# An antibody Fv against a fungal AA1-like protein

The target is an AA1-like domain-containing protein from the fungal order Hypocreales. The site addressed by the antibody comprises several β-strands and neighboring loops, a proline-rich stretch near the N-terminus, and the C-terminal tail.

Target sequence: MRAFTAITALFAAAVAAAPAPPKEDVWVSNFLVRKTSGVDGTAVQVVSFDIPSFHCEVSNPDFPSAATQCEGGSTYFFSLVPSTEEGVEFGLEITRYFKDGSVLFGSGAVPTVCRAGGNGATDYVCTQTTPVGIFIFPQ

Starting Fv: VH: QVQLVQSGAEVKKPGASVKVSCKASGYTFTEWGIHWVRQAPGQGLEWMGRIQPESGSAKYAPRLQDRVTMTRDTSTSTVYMELSSLRSEDTAVYYCARLHGADRDYWGQGTTVTVSS VL: DVVMTQSPLSLPVTLGQPASISCKSSQSVEILEGMTFLNWFQQRPGQSPRRLIYEASSRFSGVPDRFSGSGSGTDFTLKISRVEAEDVGVYYCMQHLDLIYTFGQGTRLEIK

Folding the sequences together gives this model.
């Protein structure tokens, strides 16, 4: 399992923990949200996306969502949030944890186009329209 | 060398606001978060919040979030902490600090704010 | 909110004797197996705080090996194997999971 290899590397680094980088540009691809949107607000059935080396997904989160670990024992966590950018519905907050207790955090808008999902008048599938890099910085 | 140099002591009346500055030097200002921590006389440390200078994004302690605002000016490598609606219990030494993982910590010299009538 | 509770709040110790300070969090400060976001700070009289321990048990550079941290989940301990005069001050645990930093109330260490 890749998780055992990563755990072994973390224990080997415990002798002299490697410093976190001063920043990271996290490229988001294949971002998708399935939602119902109507007079009662927005309910999210799934959010999924890829970052380099990891798939990130959560089913039936609240919106805004609680921090969720990306797959594969990843040190990356995400939250789906309302975007602060005009004309963009969704944003992502990205957090990365390091063994030495350092944390990188950042957020960015993820532009989508939404189409009927096929399960009623309020069912939508929203997919990413443009490449997105989200910078995360030391906290 | 990394330095955080804070503005001088302040004396304020209840209901006023105070704005404390923290000027950073010796590193790339925008790449590191700056925290604010205060300590009332004879009391413990209280984290107030953190600002990330690149984005200007701030996170505040829930107990203070209605009264505290953190800002920065990247052209002068300076962060600011403003605390409004001051009360006598806000009398404290206010520190800015760069705290990150296993990296060396850096603290400002502290700024005494006294709130009295 | 995570609440950090220290005991004792006052700790008189004879020079050369061990000291032990407890810190309990209201919820786990551990994320991923083996990542614990618990720190210990020392504040000497009239000085700004100094971090001693990160990741529950790792000493900061320049911190004497008489200081050690231990614990996991919600229960943590700072130990000083032999107290020296320069160790007088207040000790704080601090957690920073979820980007919110929370200090304990502090433990005042005094020489008897």
């Amino acid at each position: 399992m890749r998780a055992f290899t990563a755990i072994t590397a973390l224990f080997a680094a415990a002798v002299a923990a490697a410093p976190a980088p001063p920043k990271e540009d996290v490229w988001v691809s294949n971002f998708l949200v399935r939602k119902t949107s109507g007079v009662d607000g927005t309910a999210v059935q799934v959010v999924s996306f890829d970052i380099p080396s990891f798939h990130c997904e959560v089913s039936n989160p609240d919106f805004p969502s609680a921090a969720t670990q990306c797959e594969g024992g990843s040190t990356y966590f995400f939250s789906l949030v309302p975007s602060t950018e005009e004309g963009v519905e969704f944003g992502l907050e990205i957090t990365r944890y390091f063994k030495d207790g350092s944390v990188l955090f950042g957020s960015g808008a993820v532009p989508t186009v939404c189409r009927a999902g096929g399960n009623g008048a309020t069912d939508y599938v929203c997919t990413q329209t443009t490449p997105v890099g989200i910078f995360i910085f030391p906290q | 060398q990394v330095q955080l140099v804070q503005s001088g002591a302040e004396v304020k009346k209840p209901g006023a606001s105070v704005k404390v500055s923290c000027k950073a030097s010796g590193y790339t200002f925008t790449e590191w978060g700056i925290h604010w921590v205060r300590q009332a006389p004879g009391q413990g440390l209280e984290w107030m919040g953190r600002i990330q200078p690149e984005s200007g994004s701030a996170k505040y302690a829930p107990r203070l979030q209605d009264r505290v605002t953190m800002t920065r000016d990247t052209s002068t490598s300076t962060v600011y902490m403003e605390l409004s609606s001051l009360r006598s219990e806000d009398t404290a030494v206010y520190y800015c600090a760069r705290l990150h993982g296993a990296d060396r910590d850096y603290w400002g010299q502290g700024t005494t704010v006294t709130v009295s009538s | 909110d995570v609440v950090m509770t220290q005991s004792p709040l006052s700790l008189p110790v004879t020079l050369g004797q061990p000291a032990s300070i407890s810190c309990k969090s209201s919820q786990s400060v551990e994320i991923l197996e083996g990542m614990t976001f618990l720190n210990w700070f020392q504040q000497r009289p009239g000085q700004s705080p100094r971090r001693l321990i990160y990741e529950a048990s790792s000493r900061f550079s320049g911190v004497p090996d008489r200081f050690s941290g231990s614990g996991s989940g919600t229960d943590f301990t700072l130990k000083i194997s032999r107290v020296e005069a320069e160790d007088v001050g207040v000790y704080y645990c601090m957690q920073h999971l979820d980007l919110i930093y929370t200090f304990g109330q502090g433990t005042r260490l005094e020489i008897k």

Residues are numbered sequentially along each chain, not by an antibody convention. All structures and all shifts in binding described here come from computation, not experiment.

In the starting model, the light chain covers target Phe77, Tyr97 and Val103, while the heavy chain holds the tail from target Phe137 to Gln139. Both chains meet the turn around target Lys99, Asp100 and Gly101. Each variant is made from and compared with the reference, the best design up to that point.

## CDR-L1 and the rim of the site

Heavy-chain Glu31→Asp/Gly101→Gln combined with light-chain Leu32→Phe ranks lower than the starting design. In CDR-H1, Asp31 trades contact with target Pro22 for a salt bridge to target Lys23, and in CDR-H3, Gln101 rests against target Gly101, which its predecessor only grazes. In CDR-L1, Phe32 reaches target Gly73 and Ser74 but leaves target Phe77. Among other changes, heavy-chain Ala102 loses its backbone hydrogen bond to target Asp100. The losses may outweigh the gains, but no single mutation can be blamed.

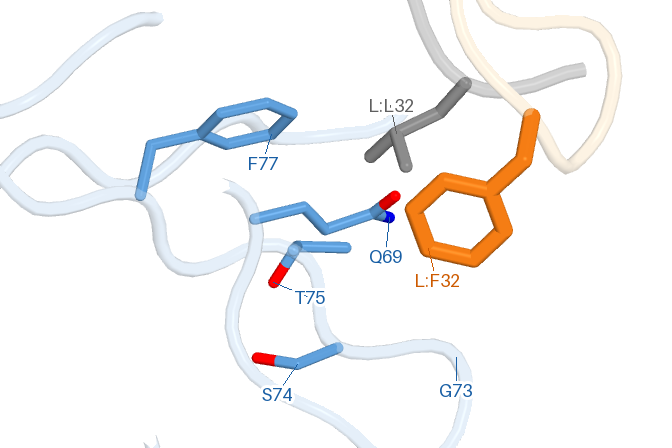
Light-chain Leu32→Phe, with the old side chain in gray, the new one in orange, and target Gln69, Gly73, Ser74, Thr75 and Phe77 in blue. Here and below, any dashes link polar atoms that lie close in one sampled model; a bond that most other predictions lack is treated as absent in the text.

With light-chain Gly34→Trp, the modelled interface deteriorates. This CDR-L1 glycine only brushes target Lys99, whereas tryptophan lies against it and adds a backbone hydrogen bond. However, the bond from heavy-chain Ala102 to target Asp100 disappears, and light-chain Leu32 leaves target Thr75. The bulky ring seems to gain its local contact by disturbing the fit elsewhere, and the starting design remains the reference.

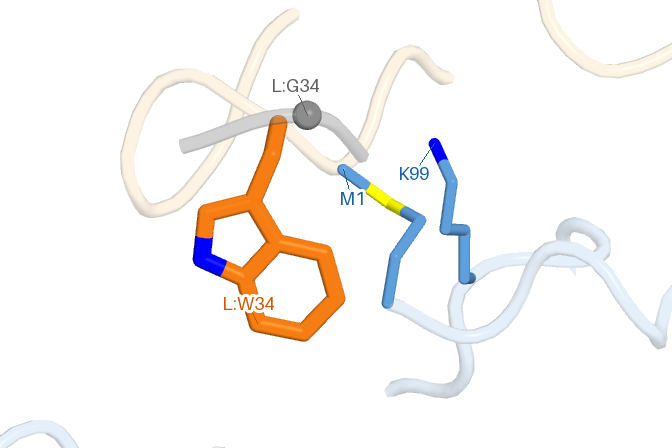
Light-chain Gly34→Trp near target Met1 and Lys99, with the old binder superposed on the new pose.

## CDR-H3 and the loops around the target's turn

Heavy-chain Asp103→Glu ranks higher and becomes the reference. In CDR-H3, the aspartate has only a glancing contact with target Pro19, and the longer glutamate has no lasting partner on the target. Light-chain Leu32 gains target Gly73, while some contacts elsewhere fade, including that of light-chain Phe37 with target Val103. The contacts do not explain the improvement.

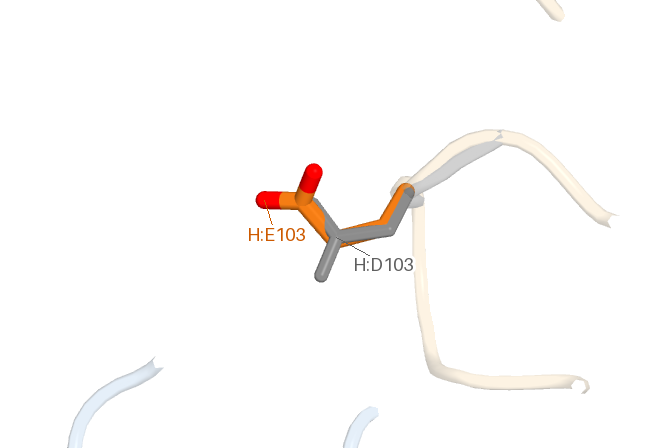
Heavy-chain Asp103→Glu, with the old binder superposed on the new pose and no target residue near enough to draw.

A variant joining heavy-chain Arg50→Tyr/Arg104→Leu with light-chain Asp98→Glu ranks below this reference. In CDR-H2, Tyr50 still touches target Gln139 but lacks arginine's hydrogen bond to it. Heavy-chain position 104 has no stable target contact either way, and light-chain position 98 keeps its backbone bond to target Tyr97. Elsewhere, heavy-chain His100 gains a hydrogen bond to target Ser102, and light-chain His96 loses its bond to target Gly101. Removing a positively charged donor beside the target's C-terminus is a plausible cost, though it is not isolated here.

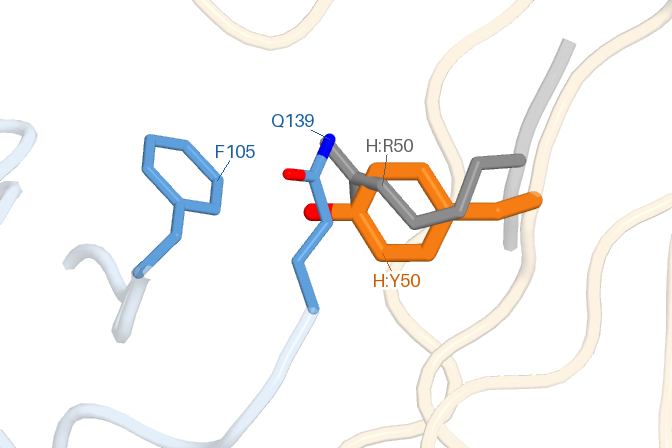
Heavy-chain Arg50→Tyr with target Phe105 and Gln139.

Light-chain Glu55→Arg, in CDR-L2, also ranks lower. Both residues lie against target Lys99, and arginine adds a hydrogen bond to its backbone. Yet the mutation replaces a negative charge with a positive one beside a lysine, which probably costs more than the bond returns.

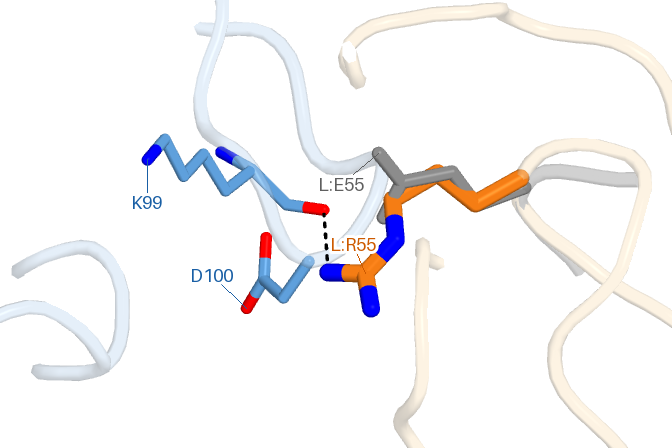
Light-chain Glu55→Arg beside target Lys99 and Asp100.

Under light-chain Leu32→Trp/Leu97→Val/Asp98→Asn, the modelled interface deteriorates. Where Leu32 meets target Gly73, tryptophan hydrogen-bonds to that backbone and spreads over target Gln69, Thr75 and Phe77. Meanwhile CDR-L3 loosens around target Tyr97: the shorter Val97 loses contact, and Asn98 lacks the backbone hydrogen bond made by aspartate. Wider coverage at the rim apparently fails to offset that loss, although the three effects cannot be separated.

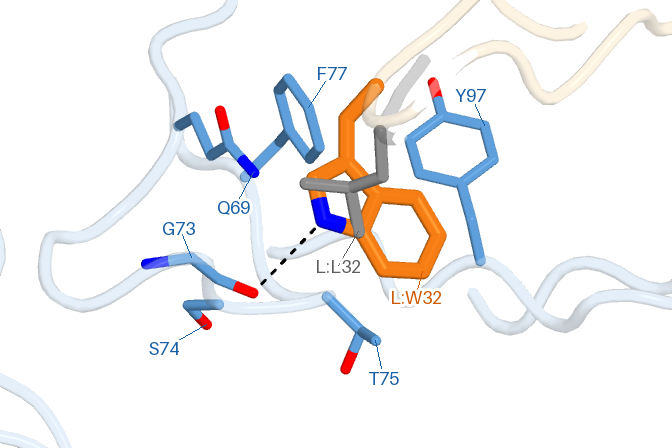
Light-chain Leu32→Trp with target Gln69, Gly73, Ser74, Thr75, Phe77 and Tyr97.

Heavy-chain Glu31→Asp/His100→Tyr/Ala102→Ser improves the modelled interface, and all three mutations join Glu103 in the reference. In CDR-H3, Tyr100 keeps histidine's contacts with target Ser102 and Pro138 and extends to target Pro21 and Gln139. Aromatic rings generally sit well against proline. Heavy-chain Ser102 retains a backbone hydrogen bond to target Asp100 and adds one through its hydroxyl. Heavy-chain position 31 stays marginal, and light-chain Leu97 slips off target Tyr97. The CDR-H3 pair is the likeliest source of the gain, but neither mutation is tested alone.

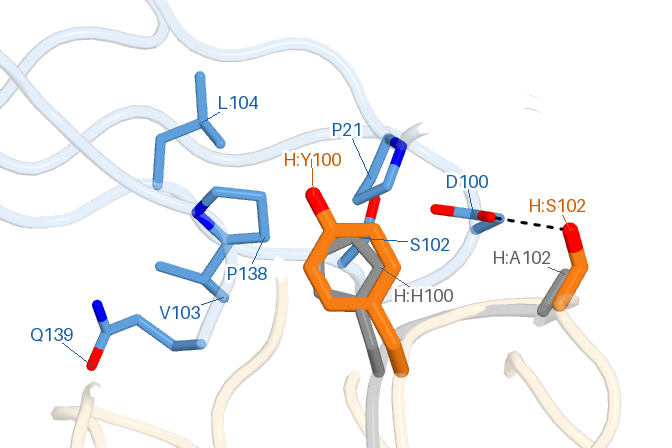
Heavy-chain His100→Tyr/Ala102→Ser among target residues including Pro21, Asp100, Ser102, Pro138 and Gln139.

## Along the proline-rich stretch

Heavy-chain Asp31→Lys leaves the ranking essentially unchanged and is not retained. Aspartate skims target Ala20, Pro21, Lys23 and Pro138, and lysine skims only the last. Other contacts shift both ways: heavy-chain Tyr100 gains target Ala20, for example, while heavy-chain Trp32 loses target Pro21. Tolerance of a charge reversal suggests that position 31 contributes little here.

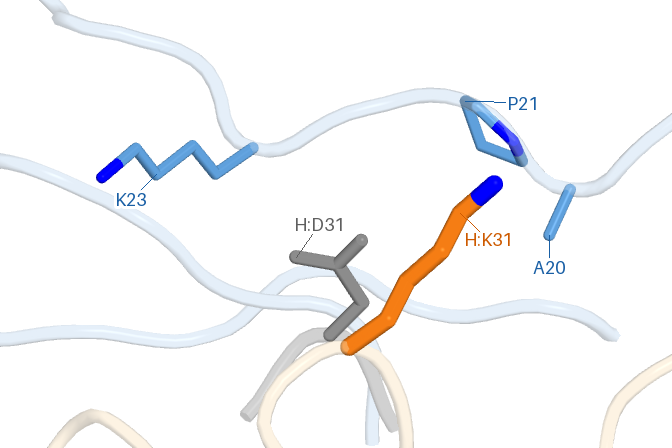
Heavy-chain Asp31→Lys near target Ala20, Pro21 and Lys23.

The heavy-chain Ser102→Tyr variant ranks lower. The ring lies against target Pro19 and Asp100, but serine's backbone and side-chain hydrogen bonds to that aspartate are gone. Heavy-chain Trp32 and Tyr100 both lose target Pro21, although the light chain gains contacts with target Tyr97 and Val103. Since alanine and serine both permit a backbone bond, this position appears to need a small residue.

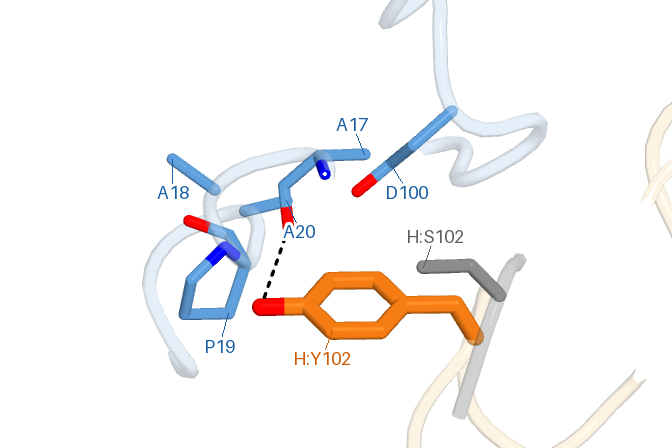
Heavy-chain Ser102→Tyr with target Ala17 through Ala20 and Asp100.

When heavy-chain Asp31→Ser/Glu54→Leu accompanies light-chain Tyr54→Trp, the modelled interface deteriorates sharply. Heavy-chain Ser31 remains peripheral, and Leu54 in CDR-H2 touches target Phe137 as glutamate does. In the light-chain framework, Trp54 takes over tyrosine's contact with target Asp100. Such similar contacts do not account for so large a decline. Lost negative charge near target Lys23 is one possibility, as is the extra bulk beside the turn.

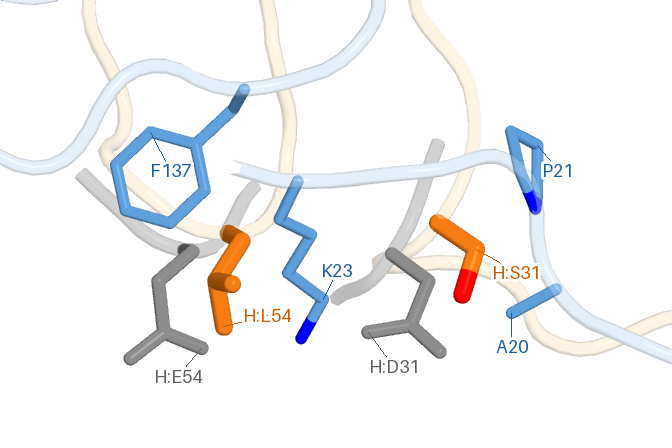
Heavy-chain Asp31→Ser/Glu54→Leu with target Ala20, Pro21, Lys23 and Phe137.

## The backbone of the tail and the turn

Heavy-chain His35→Ser ranks about level with the reference, which keeps histidine. The short serine in CDR-H1 loses the hydrogen bond to the backbone of target Gln139. Heavy-chain Arg50 now bonds to that backbone, which may compensate.

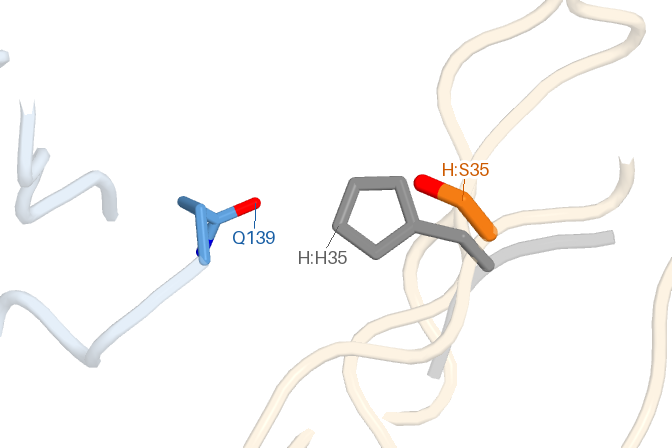
Heavy-chain His35→Ser beside target Gln139.

Combining heavy-chain Arg50→Tyr/Tyr100→Phe with light-chain His96→Tyr gives a lower-ranking variant. Target Gln139 loses its hydrogen bonds to heavy-chain positions 50 and 35. Heavy-chain Phe100, lacking the hydroxyl, exchanges target Pro21 and Gln139 for target Pro22 and Leu104. In CDR-L3, Tyr96 adds a bond to the backbone of target Gly101 and reaches target Val103. A looser hold on the terminal glutamine could explain the result and would agree with the earlier variant containing heavy-chain Tyr50.

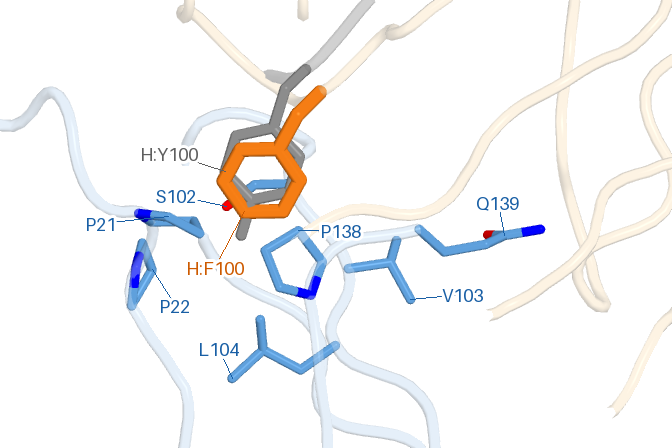
Heavy-chain Tyr100→Phe among target residues including Pro21, Pro22, Ser102, Leu104, Pro138 and Gln139.

With light-chain His96→Asn alone, the modelled interface improves, and the mutation is carried forward. Histidine bonds to the backbone of target Gly101 in the starting model but merely rests against that residue in the outgoing reference. Asparagine restores the hydrogen bond. Light-chain Leu97 also regains target Tyr97, and heavy-chain Lys59 forms a salt bridge with target Glu93 while lying against target Phe105. Tyrosine at light-chain position 96 bonds to the same backbone, so asparagine's advantage may also lie in a compact shape that lets the surroundings settle.

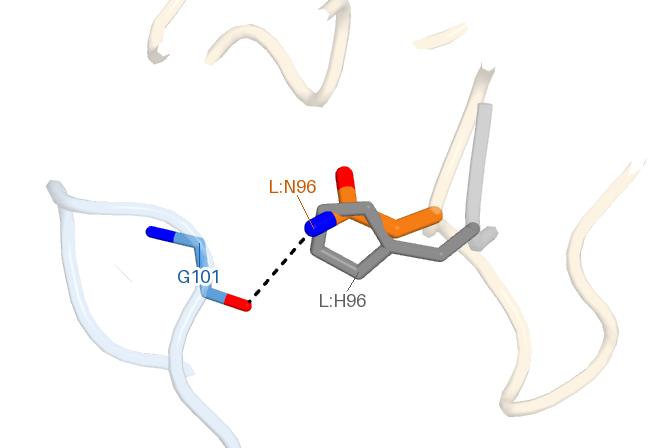
Light-chain His96→Asn beside target Gly101.

## CDR-H1 between the target's two ends

Heavy-chain Trp32→Val ranks lower than the updated reference. Tryptophan leans on target Pro21, whereas valine only grazes target Pro138 and Gln139. Heavy-chain Gly33 gains a backbone bond to target Pro138, but heavy-chain Ser102 loses its hydrogen bonds to target Asp100. The large ring may therefore both cover the proline and help position CDR-H3.

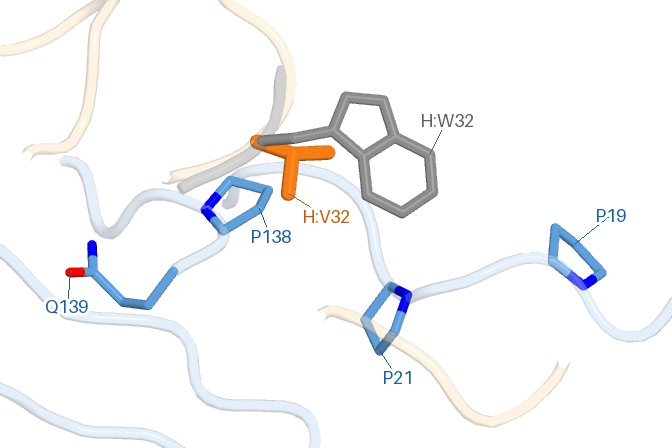
Heavy-chain Trp32→Val with target Pro19, Pro21, Pro138 and Gln139.

At the adjacent position, heavy-chain Gly33→Ala makes the modelled interface deteriorate. Glycine lightly touches target Pro138 and Gln139. Alanine makes fuller contact with the glutamine, but the salt bridge between heavy-chain Glu54 and target Lys23 is lost. Even a methyl group may be enough to shift the fit in this region.

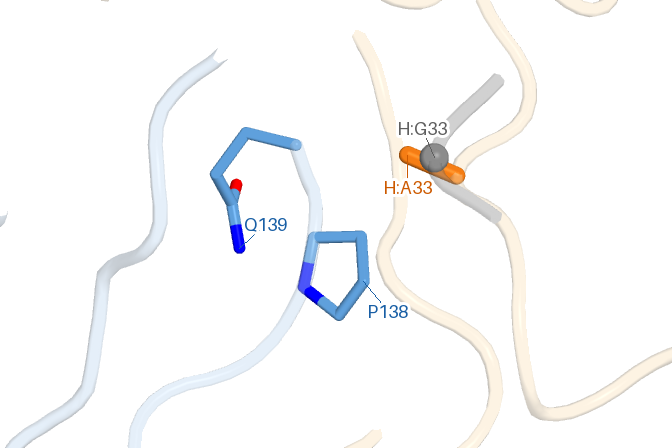
Heavy-chain Gly33→Ala beside target Pro138 and Gln139.

## The interface as a whole

The best design carries heavy-chain Glu31→Asp/His100→Tyr/Ala102→Ser/Asp103→Glu and light-chain His96→Asn. It ranks far higher than the starting design, and its interface is predicted with moderate confidence.

Final Fv: VH: QVQLVQSGAEVKKPGASVKVSCKASGYTFTDWGIHWVRQAPGQGLEWMGRIQPESGSAKYAPRLQDRVTMTRDTSTSTVYMELSSLRSEDTAVYYCARLYGSERDYWGQGTTVTVSS VL: DVVMTQSPLSLPVTLGQPASISCKSSQSVEILEGMTFLNWFQQRPGQSPRRLIYEASSRFSGVPDRFSGSGSGTDFTLKISRVEAEDVGVYYCMQNLDLIYTFGQGTRLEIK

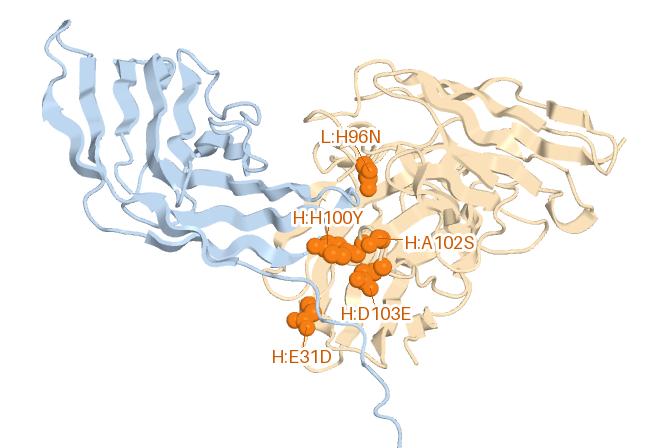
The final complex, with the target in pale blue, the binder in pale orange, and side chains that differ from the start as orange spheres.

At the target's turn, the predictions favor compact polar side chains: heavy-chain Ser102 for target Asp100, and light-chain Asn96 for the backbone of target Gly101. They favor aromatic rings, heavy-chain Trp32 and Tyr100, against target Pro21, and a hydrogen-bond donor such as heavy-chain Arg50 at target Gln139. Light-chain Ile31, Met35, Phe37, Leu97 and Leu99 supply nonpolar cover for target Phe77, Tyr97, Val103 and Phe105. Complementary charges surround these contacts, with light-chain Glu55 facing target Lys99, heavy-chain Asp31 and Glu54 facing target Lys23, and heavy-chain Lys59 facing target Glu93. Heavy-chain Glu103 is preferred for no evident reason, while heavy-chain positions 31 and 35 tolerate the single mutations tried.

The predictions disfavor a positive charge at light-chain position 55, a bulky residue at heavy-chain position 102, loss of the ring at heavy-chain position 32, and enlargement of heavy-chain Gly33 or light-chain Gly34. Large aromatics at light-chain position 32 and tyrosine at heavy-chain position 50 are suspect, though seen only alongside other mutations. Overall, the models favor preserving the hydrogen bonds and charge pairs around the turn and tail over adding bulk to touch more of the target.